Interviewer: The target is ribosome hibernation protein YhbH from Flavobacteriaceae: MQIIYEYHDVSASSSLEAIAKDKLESLQKKFNFVHRADVFFKVQNRTDDKEQICDIRLSLPGPRIFASTHAETFEAAIAETIRDLEIQLNKTKDKMGAR

The starting antibody Fv, its heavy (H:) and light (L:) chains each numbered sequentially, is: VH: EVQLVQSGAEVKKPGSSVKVSCKASGGSIRNYDISWVRQAPGQGLEWMGVILIYYEFTNYAQKFQGRVTITADESTSTAYMELSSLRSEDTAVYYCARAELRKPKGLALDYWGQGTLVTVSS VL: NFMLTQPHSVSESPGKTVTISCTRSSGSIGKYSVQWYQQRPGSAPTTVIYDFNKRPSGVPDRFSGSIDSSSNSASLTISGLKTEDEADYYCQSGNDNAVVAVFGGGTKLTVL

Computed backbone of the complex, before any changes:
């Protein structure tokens, strides 16, 4: 799987990339039709809170899928985003089978 | 500060298409997410879809899948919603709004445009 | 799929307090952010509450939001009612797909 990392107001981090890569590779073992992930790390400062954000767009046959998590840590954001993508990938796999 | 200005009212025949514009002022639309919501006369708000402009990603409500296309043009800071195969029940006011992804999960909408009345009549 | 159910209408006198409910049919109310929108006749909606209980800048603190996990519902509370509060109010929430919005049916608030 090709994995592209982007950072917005965040310094690049090899440790965050390693965590995301491990989880994405595990996800691809279950869903081998996923061929690309675009991983976005952001910090968003709003008047009422600051958030660490992990957004992931997956490329697969058919429409792309997307998940976003705002959390207190990037590690928590990554974990939840991957979990949400797995739910969507199960639905996508069912549609592919129903053809 | 975001201000969204929509195109003017339209009258359409059944079976045709409509494309409504939503122009953002006060900066580049690149870092904006834009959602579209409609409201039929005397009825409630109905979500149509969203474009995540930077992420080049769209998601549509199931009801409109296959008939709606949401796009953006960064050079003009304008988002568009196109609805095809129009029917009389598509008569509604169509709103754009800035969307934001929230914690916990969800879209929050703000800075609503003024609305665009689309009337579908034979 | 889920639904958000609101009362069709509520009414109360100026100066009093009103609460508008929003009940979620499936999934936990607190797992997905809840927004409230005010729409005066002939106008576009405006946001009065986001993320359950937060107010945008310029929204008076007499508007408040809450959730109740036991009834699986959200509530908009407006204290010190003013005639200008007469409007339609919509709750809105999402699901595990973060890029979805679902609206409640709306509540007409009458201030008498």
């Amino acid at each position: 799987m090709q994995i592209i990392y982007e950072y917005h107001d965040v310094s690049a981090s090899s440790s965050l990339e390693a965590i995301a890569k491990d989880k994405l590779e595990s996800l691809q073992k279950k869903f081998n039709f996923v061929h690309r992930a675009d991983v976005f790390f952001k910090v968003q400062n709003r008047t009422d809170d600051k958030e660490q954000i992990c957004d992931i767009r997956l490329s697969l046959p058919g429409p792309r899928i997307f998940a976003s998590t705002h959390a207190e840590t990037f590690e928590a954001a990554i974990a939840e985003t991957i979990r949400d993508l797995e739910i969507q990938l199960n639905k996508t796999k069912d549609k592919m089978g129903a053809r | 500060e975001v201000q969204l200005v929509q195109s003017g009212a339209e009258v359409k025949k059944p079976g045709s298409s409509v494309k409504v514009s939503c122009k953002a002022s006060g900066g580049s639309i690149r870092n904006y997410d834009i959602s579209w919501v409609r409201q039929a006369p005397g009825q409630g708000l109905e979500w149509m879809g969203v474009i995540l402009i930077y992420y080049e990603f769209t998601n549509y409500a199931q009801k409109f899948q296959g008939r709606v296309t949401i796009t953006a043009d960064e050079s003009t800071s304008t988002a568009y919603m196109e609805l095809s195969s129009l029917r009389s029940e598509d008569t509604a006011v169509y709103y754009c709004a800035r969307a934001e992804l929230r914690k916990p999960k969800g879209l929050a909408l703000d800075y609503w445009g003024q609305g665009t009345l689309v009337t579908v009549s034979s | 799929n889920f639904m958000l159910t609101q009362p069709h209408s509520v009414s109360e006198s100026p100066g009093k307090t009103v609460t508008i409910s929003c009940t979620r049919s499936s999934g936990s109310i607190g797992k997905y952010s809840v927004q409230w929108y005010q729409q005066r006749p002939g106008s576009a909606p405006t946001t009065v509450i986001y993320d359950f209980n937060k107010r945008p800048s310029g929204v008076p603190d007499r508007f408040s939001g809450s959730i109740d996990s036991s009834s699986n519902s959200a509530s908009l509370t407006i204290s010190g009612l003013k005639t200008e509060d007469e409007a339609d109010y919509y709750c809105q929430s999402g699901n595990d797909n973060a890029v979805v919005a679902v609206f409640g049916g709306g509540t007409k608030l009458t201030v008498l």

Designer: Every structure and binding outcome here is a computed prediction, not a measurement.

Interviewer: Judge the candidate with H:lysine 105 to valine. What happens to binding?

Designer: It is predicted to drop. H:Lys105, in CDR-H3, forms salt bridges with the target's helical Glu80 and Asp84, and hydrogen bonds to Thr69 and the Ser68 backbone. The valine cannot be placed reliably, but a short, uncharged side chain presumably cannot supply those interactions. The starting design remains the current lead.

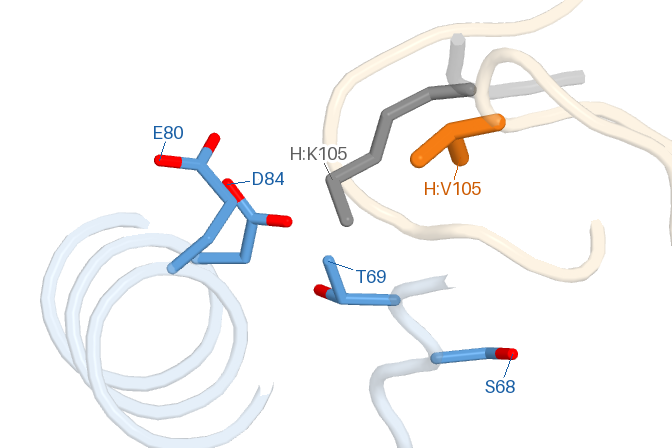
H:lysine 105 to valine, with the old side chain gray, the new one orange, and target Ser68, Thr69, Glu80 and Asp84 blue. Only one of the repeated predictions is pictured each time, with dashes for its possible hydrogen bonds; the discussion ignores those that don't recur across predictions.

Interviewer: Tell me whether H:lysine 103 to threonine improves affinity.

Designer: No, predicted affinity is steady. H:Lys103, also in CDR-H3, rests against target Glu51 and His70. Threonine gives up Glu51 but stays against His70 and hydrogen bonds to it, which may be an even trade. The lysine stays.

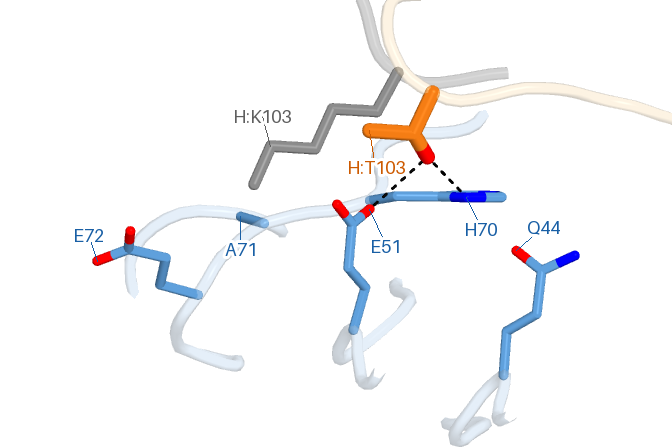
H:lysine 103 to threonine, with target Glu51, His70 and Ala71.

Interviewer: Claim: H:tyrosine 54 to lysine makes a better binder than the current lead. Agree or disagree?

Designer: Disagree; it is modelled as about equal. H:Tyr54, in CDR-H2, lies against target His8 and Phe40 and hydrogen bonds to Glu6 and His8. Lysine keeps only a hydrogen bond to His8, so the ring's contacts with these strands appear dispensable. The replacement is not adopted.

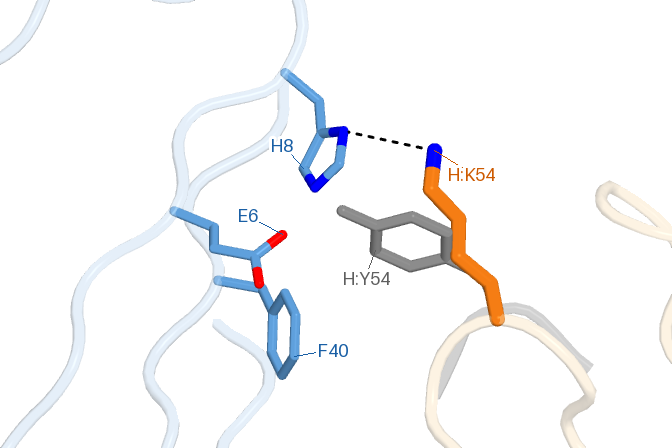
H:tyrosine 54 to lysine, with target Glu6, His8 and Phe40.

Interviewer: Report the expected outcome of L:valine 99 to tryptophan.

Designer: Binding is expected to be severely impaired. L:Val99, in CDR-L3, touches target Phe66, a strand residue that several heavy-chain side chains also surround. The tryptophan has no dependable modelled position, but my inference is that its large ring is too bulky for that shared space. The valine stays.

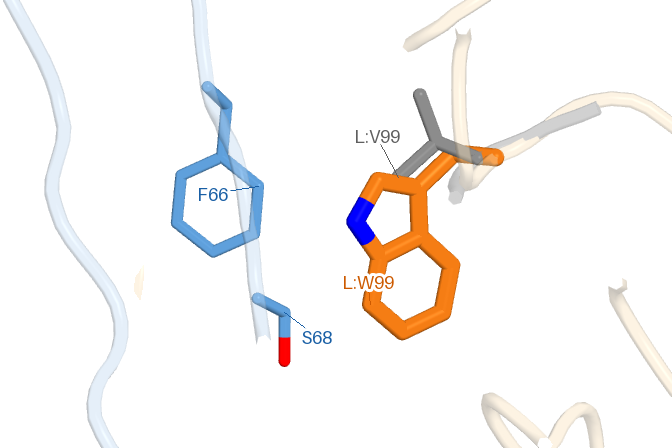
L:valine 99 to tryptophan, with target Phe66 and Ser68.

Interviewer: Would H:lysine 105 to leucine give a stronger or a weaker candidate?

Designer: Weaker, the prediction says, so the current lead is unchanged. Where the leucine sits is uncertain. It is longer than valine, yet just as unable to pair with target Glu80 and Asp84. Together, these candidates suggest that hydrophobic bulk is no substitute for lysine's charge and hydrogen bonding here.

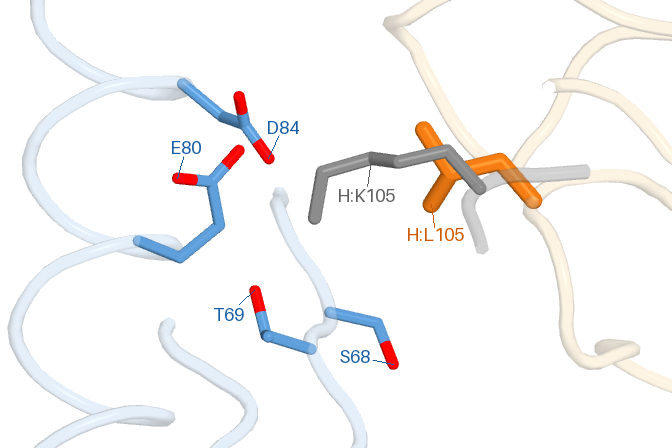
H:lysine 105 to leucine, with target Ser68, Thr69, Glu80 and Asp84.

Interviewer: Judge L:aspartate 96 to tyrosine together with L:asparagine 97 to glutamine. What happens to binding?

Designer: Predicted binding climbs, and this becomes the current lead. In CDR-L3, L:Asp96 holds a negative charge close to the target's own Asp84. Tyrosine removes that likely repulsion, lies along the target helix against Asp84, Ile87 and Gln88, and hydrogen bonds to Lys91. L:Gln97 settles against target Gln88, which the shorter asparagine only grazes. Elsewhere, H:Lys103 gains a salt bridge with target Asp49. This candidate alone cannot divide the credit between the replacements.

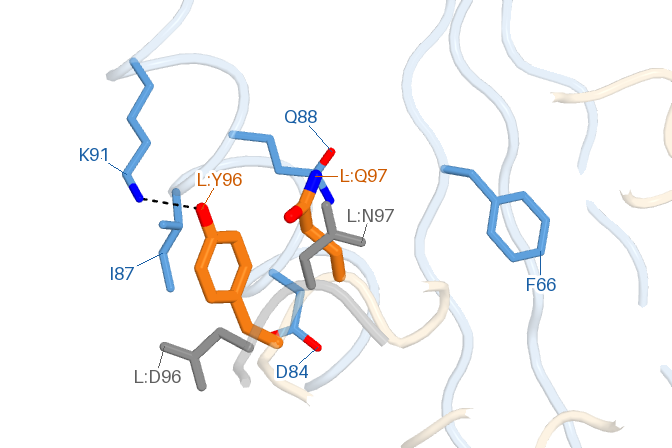
L:aspartate 96 to tyrosine and L:asparagine 97 to glutamine, with target Asp84, Ile87, Gln88 and Lys91.

Interviewer: Tell me whether H:leucine 52 to asparagine, with H:glutamate 100 to proline, improves affinity.

Designer: No, computed affinity drops sharply, and neither is kept. In the current lead, H:Leu52 of CDR-H2 presses against target Phe66, while H:Glu100 of CDR-H3 only brushes target Gln44 and Arg46. The new arrangement is too uncertain to read. Polar asparagine may suit the aromatic ring poorly, and proline may distort its loop; either or both could be responsible.

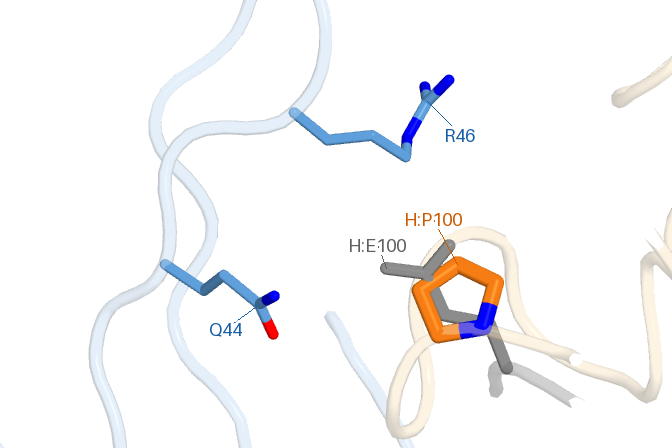
H:glutamate 100 to proline, with target Gln44 and Arg46.

Interviewer: Claim: H:tyrosine 55 to phenylalanine, with H:proline 104 to arginine, beats the current lead. Agree or disagree?

Designer: Disagree; it is predicted to bind far worse and is set aside. H:Tyr55, in CDR-H2, contacts target Phe40, Asp55 and Phe66, hydrogen bonds to Asp55, and bonds through its backbone to Arg57. H:Pro104, in CDR-H3, shares a backbone-to-backbone hydrogen bond with target His70. Neither new residue can be located with confidence. Losing the tyrosine hydroxyl or the proline's rigidity might matter, but this pairing cannot separate them.

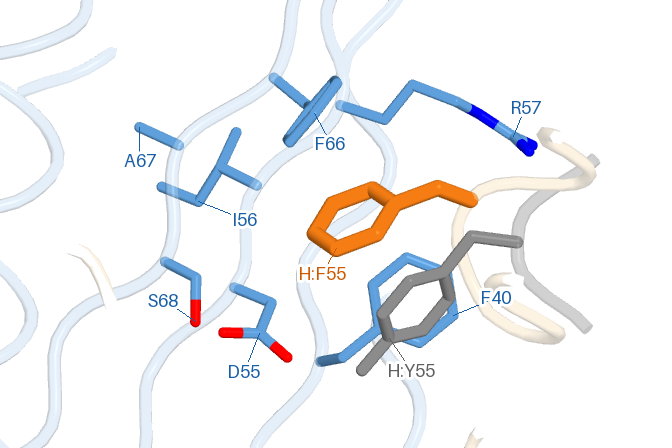
H:tyrosine 55 to phenylalanine, with target Phe40, Asp55, Arg57 and Phe66.

Interviewer: Report the expected outcome of L:valine 99 to threonine.

Designer: Binding is expected to improve, and L:Thr99 joins the current lead. Threonine touches target Phe66 as valine does, and H:Lys105 gains close packing against target Glu80. A similar branched shape probably fits where tryptophan's bulk does not, though the contacts leave any benefit of the hydroxyl unexplained.

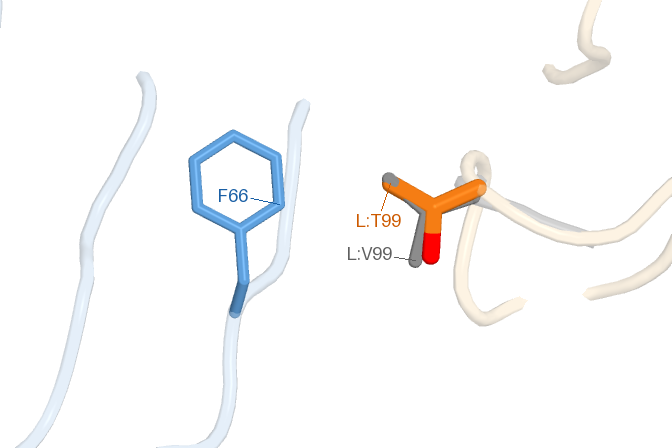
L:valine 99 to threonine, with target Phe66.

Interviewer: Would H:aspartate 33 to asparagine give a stronger or a weaker candidate?

Designer: Stronger, by prediction, so it is carried forward. Neither residue at this CDR-H1 position makes a lasting contact with the target, so the contacts do not explain the gain. Removing a negative charge might help in approaching a site rich in acidic residues, but that is conjecture.

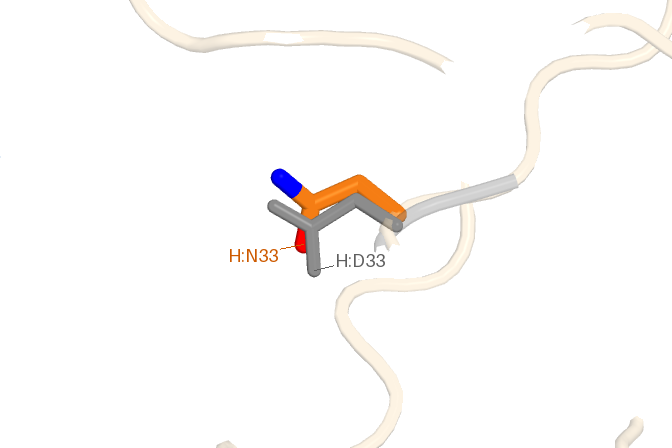
H:aspartate 33 to asparagine, with no target residue near enough to draw.

Interviewer: Judge L:tyrosine 96 to aspartate. What happens to binding?

Designer: Modelled binding drops steeply. The contacts with target Ile87, Gln88 and Lys91 disappear, and packing against Asp84 gives way to neighboring negative charges. Because L:Gln97 is untouched, this candidate isolates L:Tyr96, which probably helps both by covering the helix and by avoiding repulsion. The tyrosine stays.

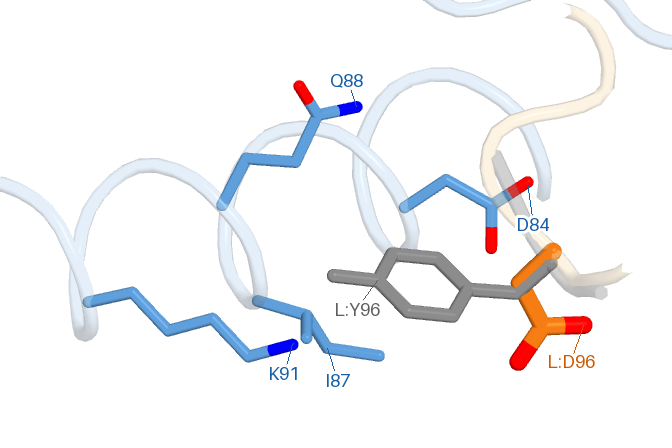
L:tyrosine 96 to aspartate, with target Asp84, Ile87, Gln88 and Lys91.

Interviewer: Tell me whether H:tyrosine 55 to isoleucine improves affinity.

Designer: No, predicted affinity holds level, and the current lead stands. Isoleucine loses the hydrogen bonds that tyrosine now makes to target Lys42 and Asp55. It still touches Phe40 and Phe66, keeps its backbone bond to Arg57, and leans against that arginine too. The hydroxyl thus seems optional, which casts suspicion on H:proline 104 to arginine in the earlier pair, without proving it the cause.

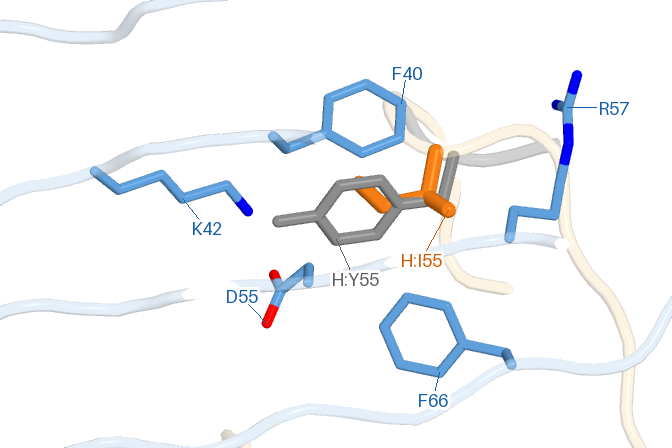
H:tyrosine 55 to isoleucine, with target Phe40, Lys42, Asp55, Arg57 and Phe66.

Interviewer: Claim: H:phenylalanine 57 to tryptophan makes a better binder. Agree or disagree?

Designer: Disagree; computed binding is about equal. H:Phe57, in CDR-H2, spans target Arg64, Ile65 and Phe66. Tryptophan keeps Arg64 and Phe66, loses Ile65, and hydrogen bonds to the Arg64 backbone. Meanwhile H:Leu101 loses contact with target Phe66, and H:Lys105 swaps its hydrogen bond to target Thr69 for packing. Gains and losses appear to cancel, and the phenylalanine stays.

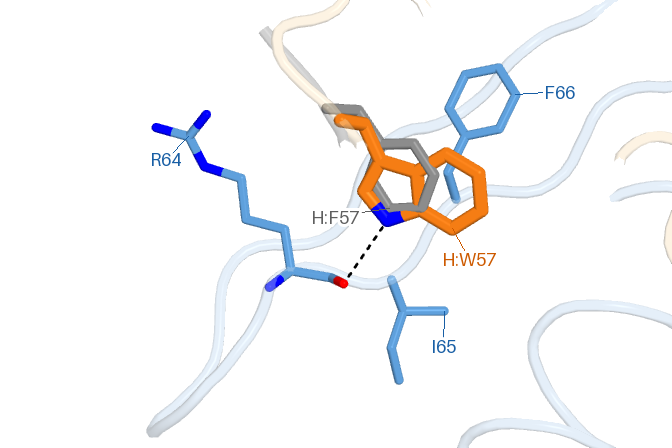
H:phenylalanine 57 to tryptophan, with target Arg64, Ile65 and Phe66.

Interviewer: Report the expected outcome of H:tyrosine 55 to histidine.

Designer: Expected binding is comparable, so the tyrosine is retained. Histidine loses the bond to target Lys42 and the packing against Asp55, but still hydrogen bonds to Asp55. Like tyrosine and isoleucine, it touches target Phe40 and Phe66 and bonds through its backbone to Arg57. Those shared contacts may be what this position needs.

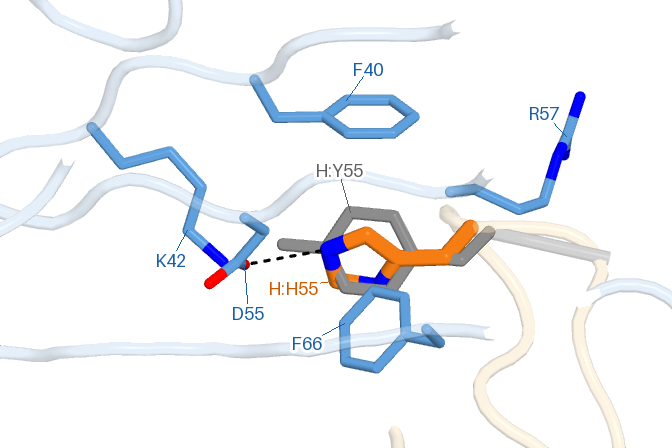
H:tyrosine 55 to histidine, with target Phe40, Lys42, Asp55, Arg57 and Phe66.

Interviewer: Would H:lysine 103 to arginine, with L:glutamine 97 to asparagine, give a stronger or a weaker candidate?

Designer: Stronger, as modelled, and both enter the current lead. Arginine gives up the salt bridge with target Asp49, keeps Glu51 and His70, reaches Ala71, and hydrogen bonds to the His70 backbone. L:Asn97 only skims target Phe66 and Gln88, whereas glutamine rests against Gln88, and H:Lys105 loses its packing against target Glu80. Arginine's broad, hydrogen-donating tip may suit this strand, but neither replacement is tested alone.

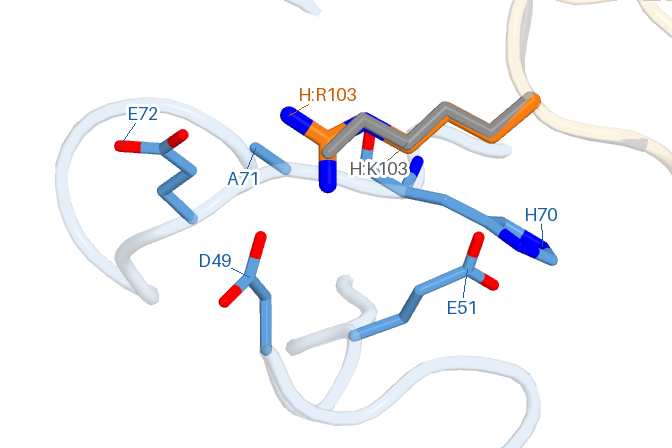
H:lysine 103 to arginine, with target Asp49, Glu51, His70 and Ala71.

Interviewer: Which design is best overall?

Designer: That candidate, which is predicted to bind far better than the start, with a confidently modelled interface. It differs from the start by H:Asn33, H:Arg103, L:Tyr96 and L:Thr99: VH: EVQLVQSGAEVKKPGSSVKVSCKASGGSIRNYNISWVRQAPGQGLEWMGVILIYYEFTNYAQKFQGRVTITADESTSTAYMELSSLRSEDTAVYYCARAELRRPKGLALDYWGQGTLVTVSS VL: NFMLTQPHSVSESPGKTVTISCTRSSGSIGKYSVQWYQQRPGSAPTTVIYDFNKRPSGVPDRFSGSIDSSSNSASLTISGLKTEDEADYYCQSGNYNATVAVFGGGTKLTVL

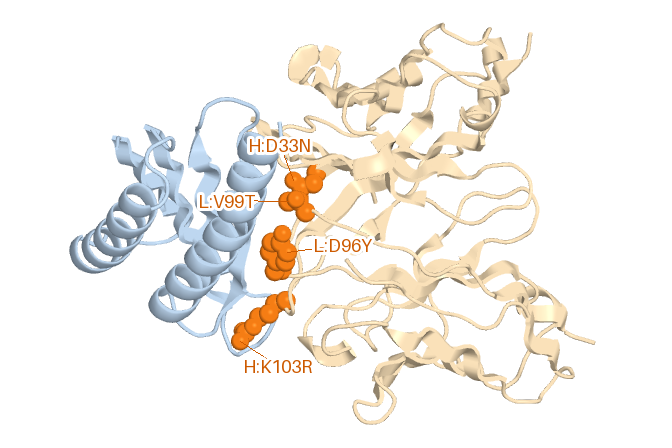
The whole final complex, with the target pale blue, the binder pale orange, and side chains that differ from the start as orange spheres.

Interviewer: What does this target want from a binder?

Designer: The predictions favor surrounding target Phe66 with hydrophobic and aromatic side chains from H:Leu52, H:Tyr55, H:Phe57 and H:Leu101, plus a compact residue at L:99, preferably threonine. On the target helix, they favor positive H:Lys105 against Glu80 and Asp84, and aromatic L:Tyr96 across Asp84, Ile87 and Gln88. They also favor neutral asparagine at H:33 and, less certainly, arginine at H:103 beside target His70.

There is latitude for lysine at H:54, isoleucine or histidine at H:55, and tryptophan at H:57, though none brings a predicted gain. The predictions argue against valine or leucine at H:105, a bulky ring at L:99 and a negative charge at L:96. They also favor leaving H:Leu52, H:Glu100 and H:Pro104 alone, although that caution rests only on paired replacements.